Interviewer: The target is Exoenzyme S synthesis protein C from Vibrio, with this sequence: MDHREYGWQMNDQYEKLLTNLEILGTLLQESNFAEYENQVISFDYLSYSFQSKFHAVIFEGELVLKVRFETQVFSESVFHFDVLINYFGNISAIDLLVPERNLNYFSSNTIEAYFDRLLGQFLEKSDFYHENSIGDAL

The starting minibinder is: SDEFEFSDEQQKIFLEFLEEWKNGQPEEVIAELKKEKEESEGDANQYRFFELLADLFEEFFERAQ

This is the structural model for those sequences.
Amino acid sequence: MDHREYGWQMNDQYEKLLTNLEILGTLLQESNFAEYENQVISFDYLSYSFQSKFHAVIFEGELVLKVRFETQVFSESVFHFDVLINYFGNISAIDLLVPERNLNYFSSNTIEAYFDRLLGQFLEKSDFYHENSIGDAL
Amino acid sequence: SDEFEFSDEQQKIFLEFLEEWKNGQPEEVIAELKKEKEESEGDANQYRFFELLADLFEEFFERAQ
């Protein structure tokens, strides 16, 4: 591989991350799970409305994209969960028990099922009811 | 885990350095990143940003050798 091609890999890395975001957003829109427009993924899940934003992140020496899905729960609280996308198109969730999966694995049905599982875990961890039920263990 | 998330301004700065990388000498870009790191003494967040960015760009340059 010539020196010039390897020297441009950094720019290719970030452009690939943006392409992988586009693939994710398109899959979710094709599934009718979300709307995808102007690099923003938005959807309703149960009674919660989510919108995404993203930033580059250096995670353990690797350039990745962090896609943050935010919702407002009650008028004073904002909750979020994060999905990481890497150069190869692998998606994973921070602090949630869903398997890492490559974007090429998904169809519209399987991406919807993945996000349903992810959101179920997120809402369970964020559930105010769990915090108030600690005393019931006695 | 070792994670650094870019602010909106840091994202913009990062993209500017990517463009310079594409159009310039990689060694000059790395040197400028190290200079920005040293000029950010007294702002721990900005210092860390340029430190990580310089390390990242230098790693890619070294892989190209």

Designer: All structures and changes in binding here are a computational model's predictions, not measurements.

Interviewer: What happens with D to N at binder position 2, together with K to M at position 22?

Designer: The predicted effect is negative. The loop asparagine keeps the backbone hydrogen bond with target E60 and now rests against that residue. In the first helix, methionine meets target N11, which lysine only grazed. These added contacts don't explain the decline, and the starting design remains the parent.

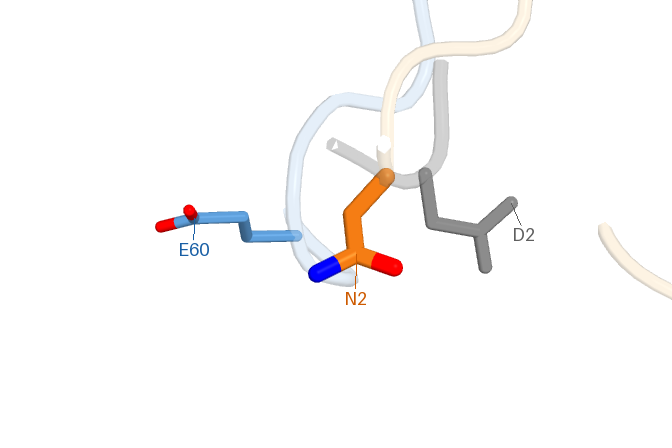
D to N at position 2 beside target E60, with the old side chain gray, the new one orange and target residues blue. These views use one predicted model apiece and draw its polar contacts as dashes; the text counts only contacts that most of the models share.

Interviewer: What about F to V at position 4?

Designer: It has a strongly negative predicted effect. Binder F4 sits in the strand, hydrogen bonding backbone to backbone with target I58. With valine, the binder cannot be placed reliably, so there are no new contacts to compare. The ring may help hold the strand in position.

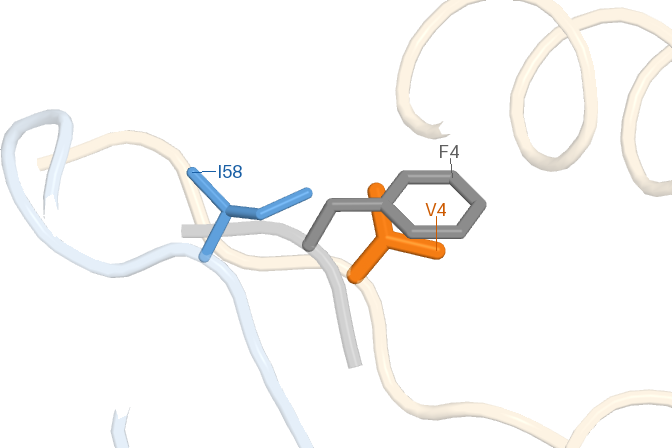
F to V at position 4, with target I58.

Interviewer: And L to K at position 18, with L to W at position 56?

Designer: That pair comes out negative in the prediction. In the first helix, lysine keeps target Y14 but trades leucine's contact with M10 for a hydrogen bond to N11. In the third helix, tryptophan reaches target Q13 and I58 as well as M10 and L63. However, binder F6 loses its backbone bond to target A56, and binder F60 leaves target Q9. Extra bulk or charge may shift the fit.

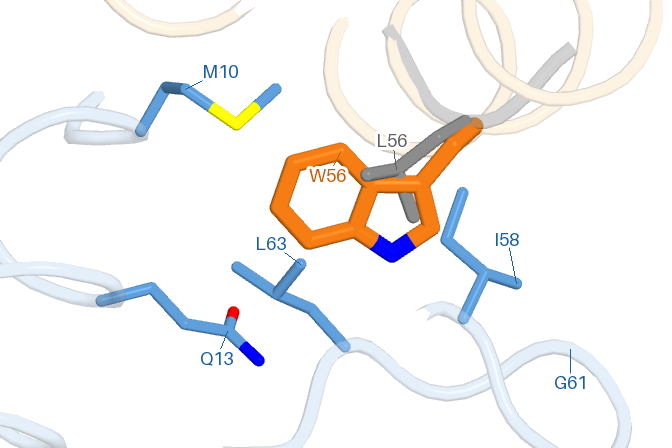
L to W at position 56, among target M10, Q13, I58 and L63.

Interviewer: How does E to K at position 5 fare?

Designer: The predicted effect is large and negative. The parent's strand glutamate lies against target V57 and forms salt bridges with K66 and R68. The variant has no dependable bound arrangement, plausibly because lysine brings a positive charge to an already positive patch.

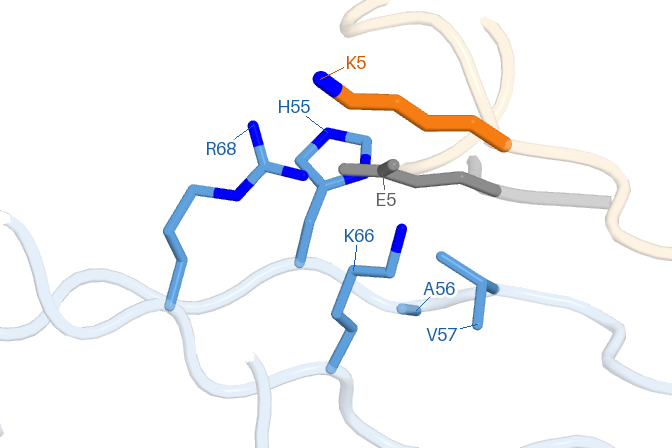
E to K at position 5, near target V57, K66 and R68.

Interviewer: Take E to M at position 3, with K to M at position 22.

Designer: The predicted effect is about neutral, so the parent stays. Binder M3, in the strand, gives up glutamate's salt bridge to target K66, keeps V57 and F59, and adds L84. Binder M22 again meets target N11. Added hydrophobic contact may offset the lost charge pair.

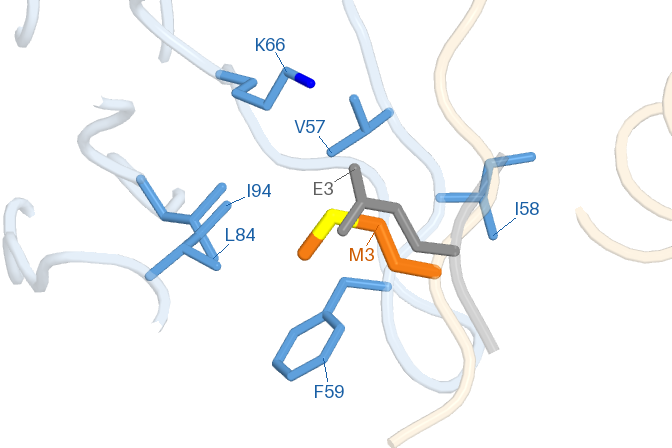
E to M at position 3, with target V57, F59, K66 and L84.

Interviewer: What if E to M at position 3 comes with F to Y at position 60?

Designer: The predicted effect is positive, and this variant becomes the parent. Methionine makes the same exchange as before. In the third helix, phenylalanine lay against target Q9, M10 and Q13, whereas tyrosine contacts W8 and Q13 and hydrogen bonds to the latter, as its hydroxyl allows. Binder Q11 also gains contact with target H55. Neither mutation appears alone, so the gain belongs to the pair.

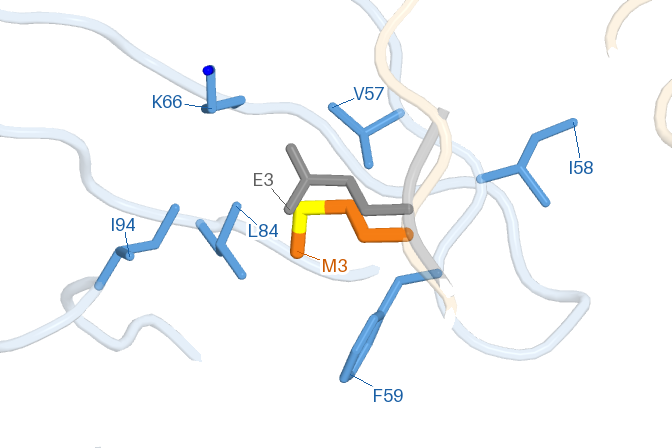
E to M at position 3, near target V57, F59, L84 and I94.

Interviewer: On this parent, what does F to V at position 4 do?

Designer: Its predicted effect is negative. The backbone bond to target I58 survives, and binder M3 gains target K66 and I94. But binder E5 slips off target V57, and binder Q11 loses its hydrogen bond to target Y14. This suggests that position 4 influences how other residues sit.

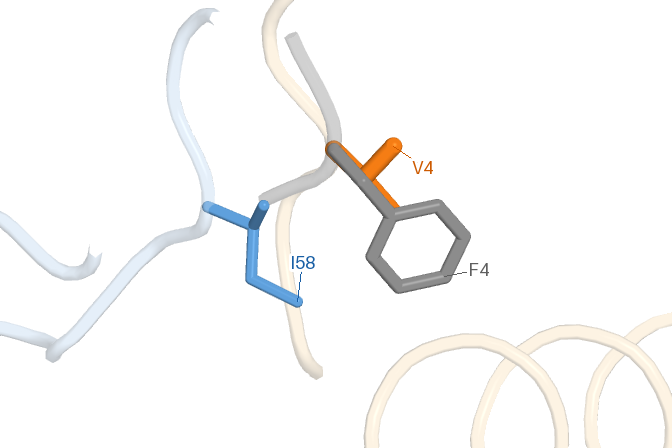
F to V at position 4, beside target I58.

Interviewer: How about E to L at position 5, plus Y to K at position 60?

Designer: Together they have a negative predicted effect. Leucine still touches target V57 and K66 but cannot form the salt bridge. Lysine keeps a hydrogen bond to target Q13, while lying against M10 instead of W8 and Q13. Losing either the acid or the ring could be responsible.

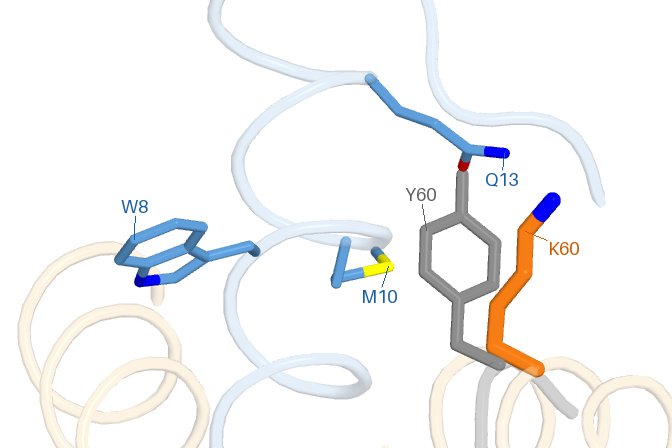
Y to K at position 60, with target W8, M10 and Q13.

Interviewer: What comes of L to Y at position 18?

Designer: The prediction is essentially unchanged, and the mutation is not kept. Leucine contacts target Y14. Tyrosine retains that, adds contact and a hydrogen bond with target E15, and bonds to the backbone of N11, Q13 and Y14. Polar groups must shed water to pair up, which may cancel the benefit.

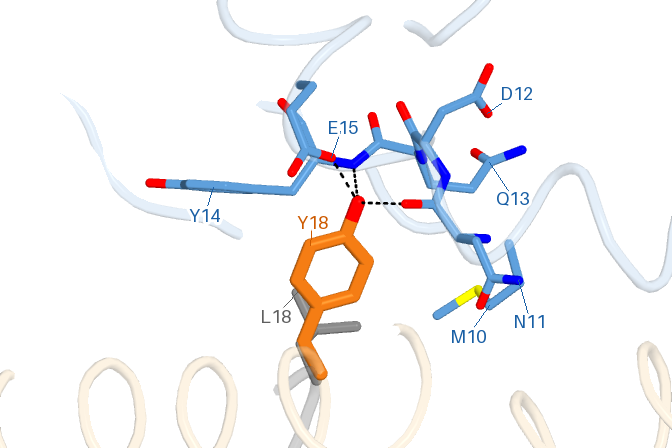
L to Y at position 18, alongside target N11, Q13, Y14 and E15.

Interviewer: And F to I at position 4?

Designer: The model predicts a negative effect. The backbone bond to target I58 persists, but its neighbours rearrange. Binder S1 gains target F59, binder M3 swaps target L84 for I94, and binder D2 and E5 lose packing against target E60 and V57, respectively. Isoleucine and valine usually suit strands, so phenylalanine's size or shape probably matters here.

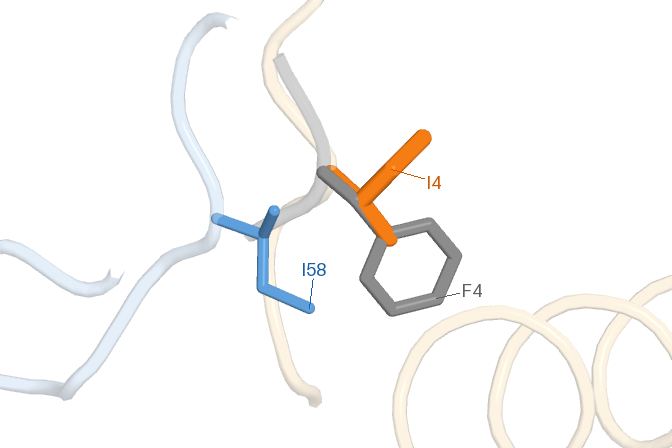
F to I at position 4, with target I58.

Interviewer: What does M to V at position 3 do?

Designer: It is negative for predicted binding. Methionine spans target V57, F59 and L84, while valine touches only F59. Both are hydrophobic, but the shorter side chain seems unable to cover the patch.

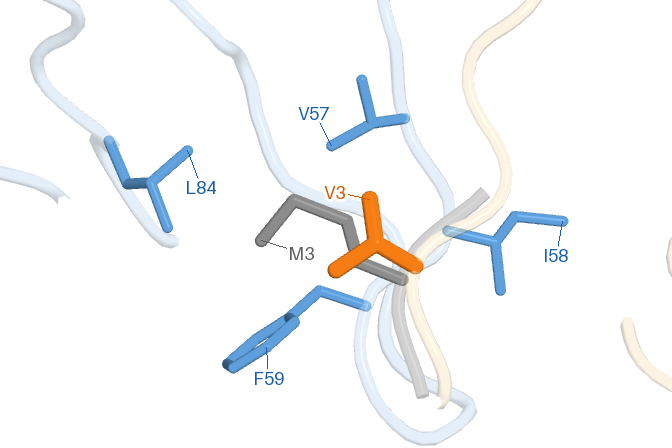
M to V at position 3, near target V57, F59 and L84.

Interviewer: Consider E to D at position 5, with F to V at position 6.

Designer: The predicted effect is strongly negative, and no trustworthy complex emerges. In the parent, E5 forms a salt bridge with target K66, while F6, in the adjoining loop, bonds to target A56 through its backbone and lies against A56 and I58. Aspartate keeps the charge and valine stays hydrophobic, so lost reach is a plausible cause at either site.

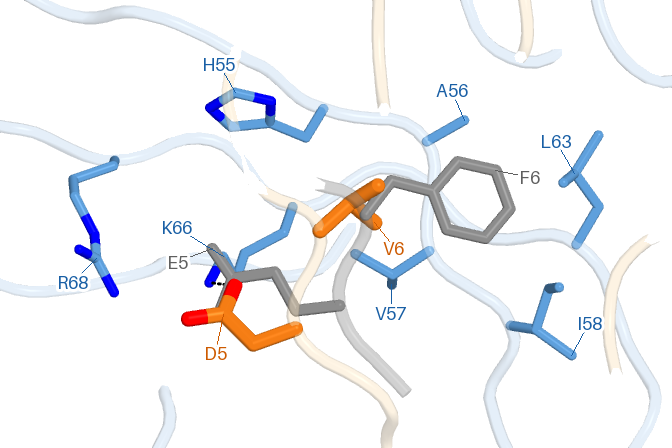
E to D at position 5 and F to V at position 6, with target A56, V57, I58 and K66.

Interviewer: What about Y to F at position 60, with A to G at position 64?

Designer: This is roughly neutral in the prediction, and the parent is retained. Phenylalanine loses the hydrogen bond to target Q13 and the contact with W8, returning to Q9, M10 and Q13. Alanine only brushed target Y6 and Q9, and glycine makes no lasting contact. Tyrosine's hydroxyl therefore looks dispensable, at least in this pairing.

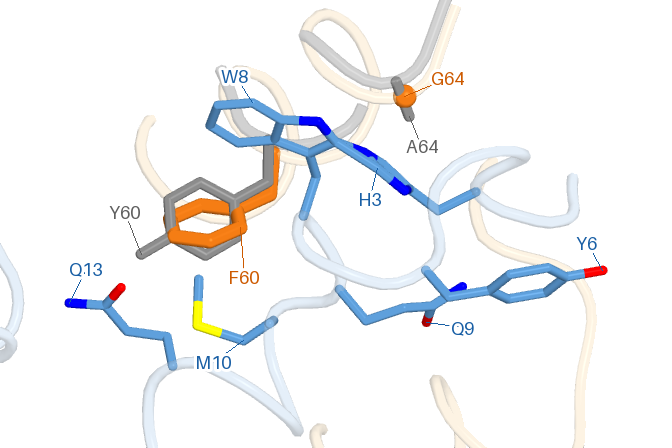
Y to F at position 60 and A to G at position 64, with target Y6, W8, Q9, M10 and Q13.

Interviewer: How do W to F at position 21 and P to G at position 26 fare?

Designer: Their predicted effect is positive, and both carry forward. Neither old residue held a consistent target contact in the parent. Now F21, in the first helix, settles against target Y6 and M10. The backbones of binder G26, in the second helix, and nearby G24 hydrogen bond to target Y6. Binder E5 gains a hydrogen bond to target H55 as binder Q11 loses contact there. A smaller ring and a freer backbone may accommodate target Y6, though their contributions can't be separated.

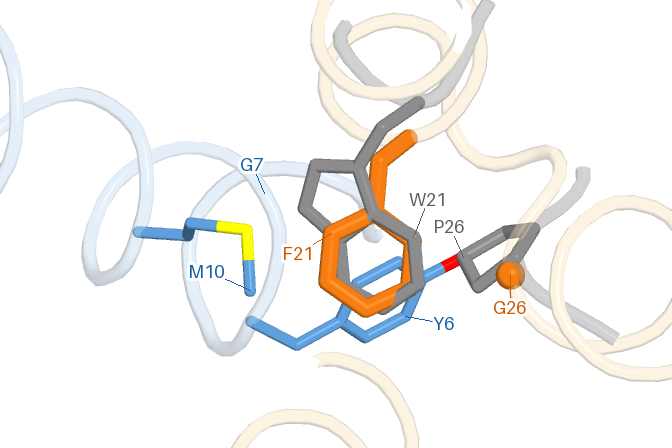
W to F at position 21 and P to G at position 26, with target Y6, G7 and M10.

Interviewer: And F to I at position 21, with L to M at position 53?

Designer: A large negative effect is predicted. Isoleucine touches target Y6 and G7 but loses M10, while position 53, in the third helix, only skims target I58 either way. Target Y6 abandons binder G24 and G26, bonding instead to the backbone of binder F57 and touching Y60. Binder E5 also loses its bond to target H55. The missing ring is the likelier cause, but methionine could disturb the binder's own fold.

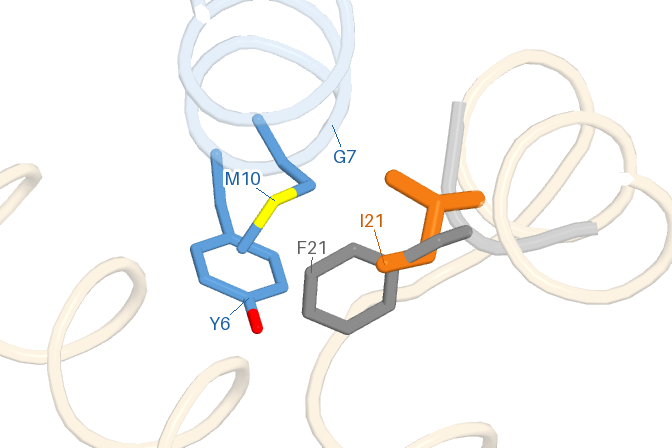
F to I at position 21, beside target Y6, G7 and M10.

Interviewer: What happens with Q to I at position 11?

Designer: The predicted effect is strongly positive, making this the new parent. Glutamine, in the first helix, hydrogen bonded to target Y14 and the backbone of A56. Isoleucine simply rests against Y14. Binder E5 gains packing with target H55, and binder K22 with target G7 and W8. Meanwhile, binder D8 loses its hydrogen bond to target H55, and binder E5 and L56 lose packing with target K66 and L63, respectively, though the salt bridge remains. A hydrophobic side chain may be cheaper to bury beside the tyrosine than an amide.

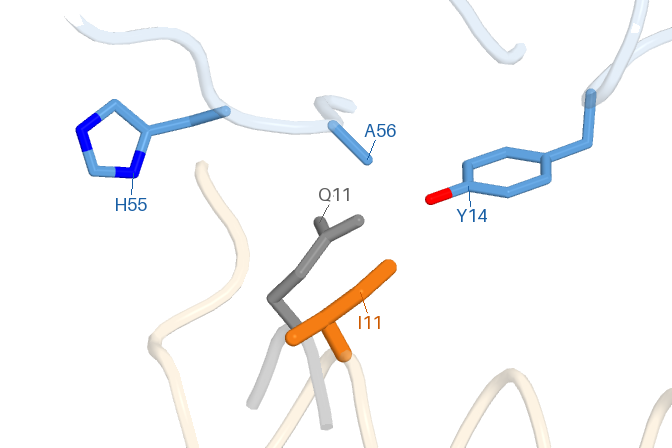
Q to I at position 11, with target Y14, H55 and A56.

Interviewer: Which design is best overall?

Designer: That variant, which is predicted to bind far better than the start. It carries E to M at position 3, Q to I at position 11, W to F at position 21, P to G at position 26 and F to Y at position 60.

Its sequence is: SDMFEFSDEQIKIFLEFLEEFKNGQGEEVIAELKKEKEESEGDANQYRFFELLADLFEEYFERAQ

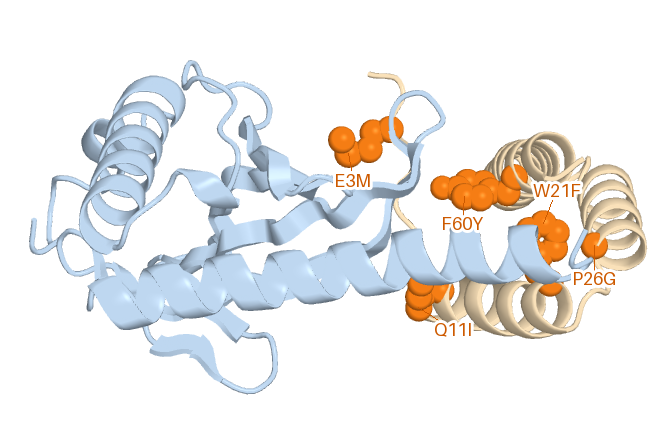
The whole final complex, with the target pale blue, the binder pale orange and side chains that differ from the start as orange spheres.

Interviewer: What does this target want from a binder?

Designer: The predictions favor an extended segment whose backbone at positions 2, 4 and 6 pairs with target E60, I58 and A56. Along it, they favor a long hydrophobic side chain at position 3 over target V57, F59, L84 and I94, phenylalanine at position 4, and glutamate at position 5 facing target K66. Phenylalanine at position 6 also looks worth keeping, though it changes only in a pair.

On the helices, they favor hydrophobic residues around target Y14, supplied by binder I11, F14 and L15, and around target M10, supplied by binder residues including L18, F21, L56 and F57. Binder F21 together with G26 suits target Y6, and either tyrosine or phenylalanine appears acceptable at position 60.

The predictions disfavor valine at position 3, valine or isoleucine at position 4, and lysine at position 5. Paired mutations also caution against losing the rings at positions 21 and 60. Extra hydrogen bonds alone are a poor guide: adding them at position 18 leaves predicted binding about the same, while exchanging them for hydrophobic contact at position 11 accompanies a large predicted gain.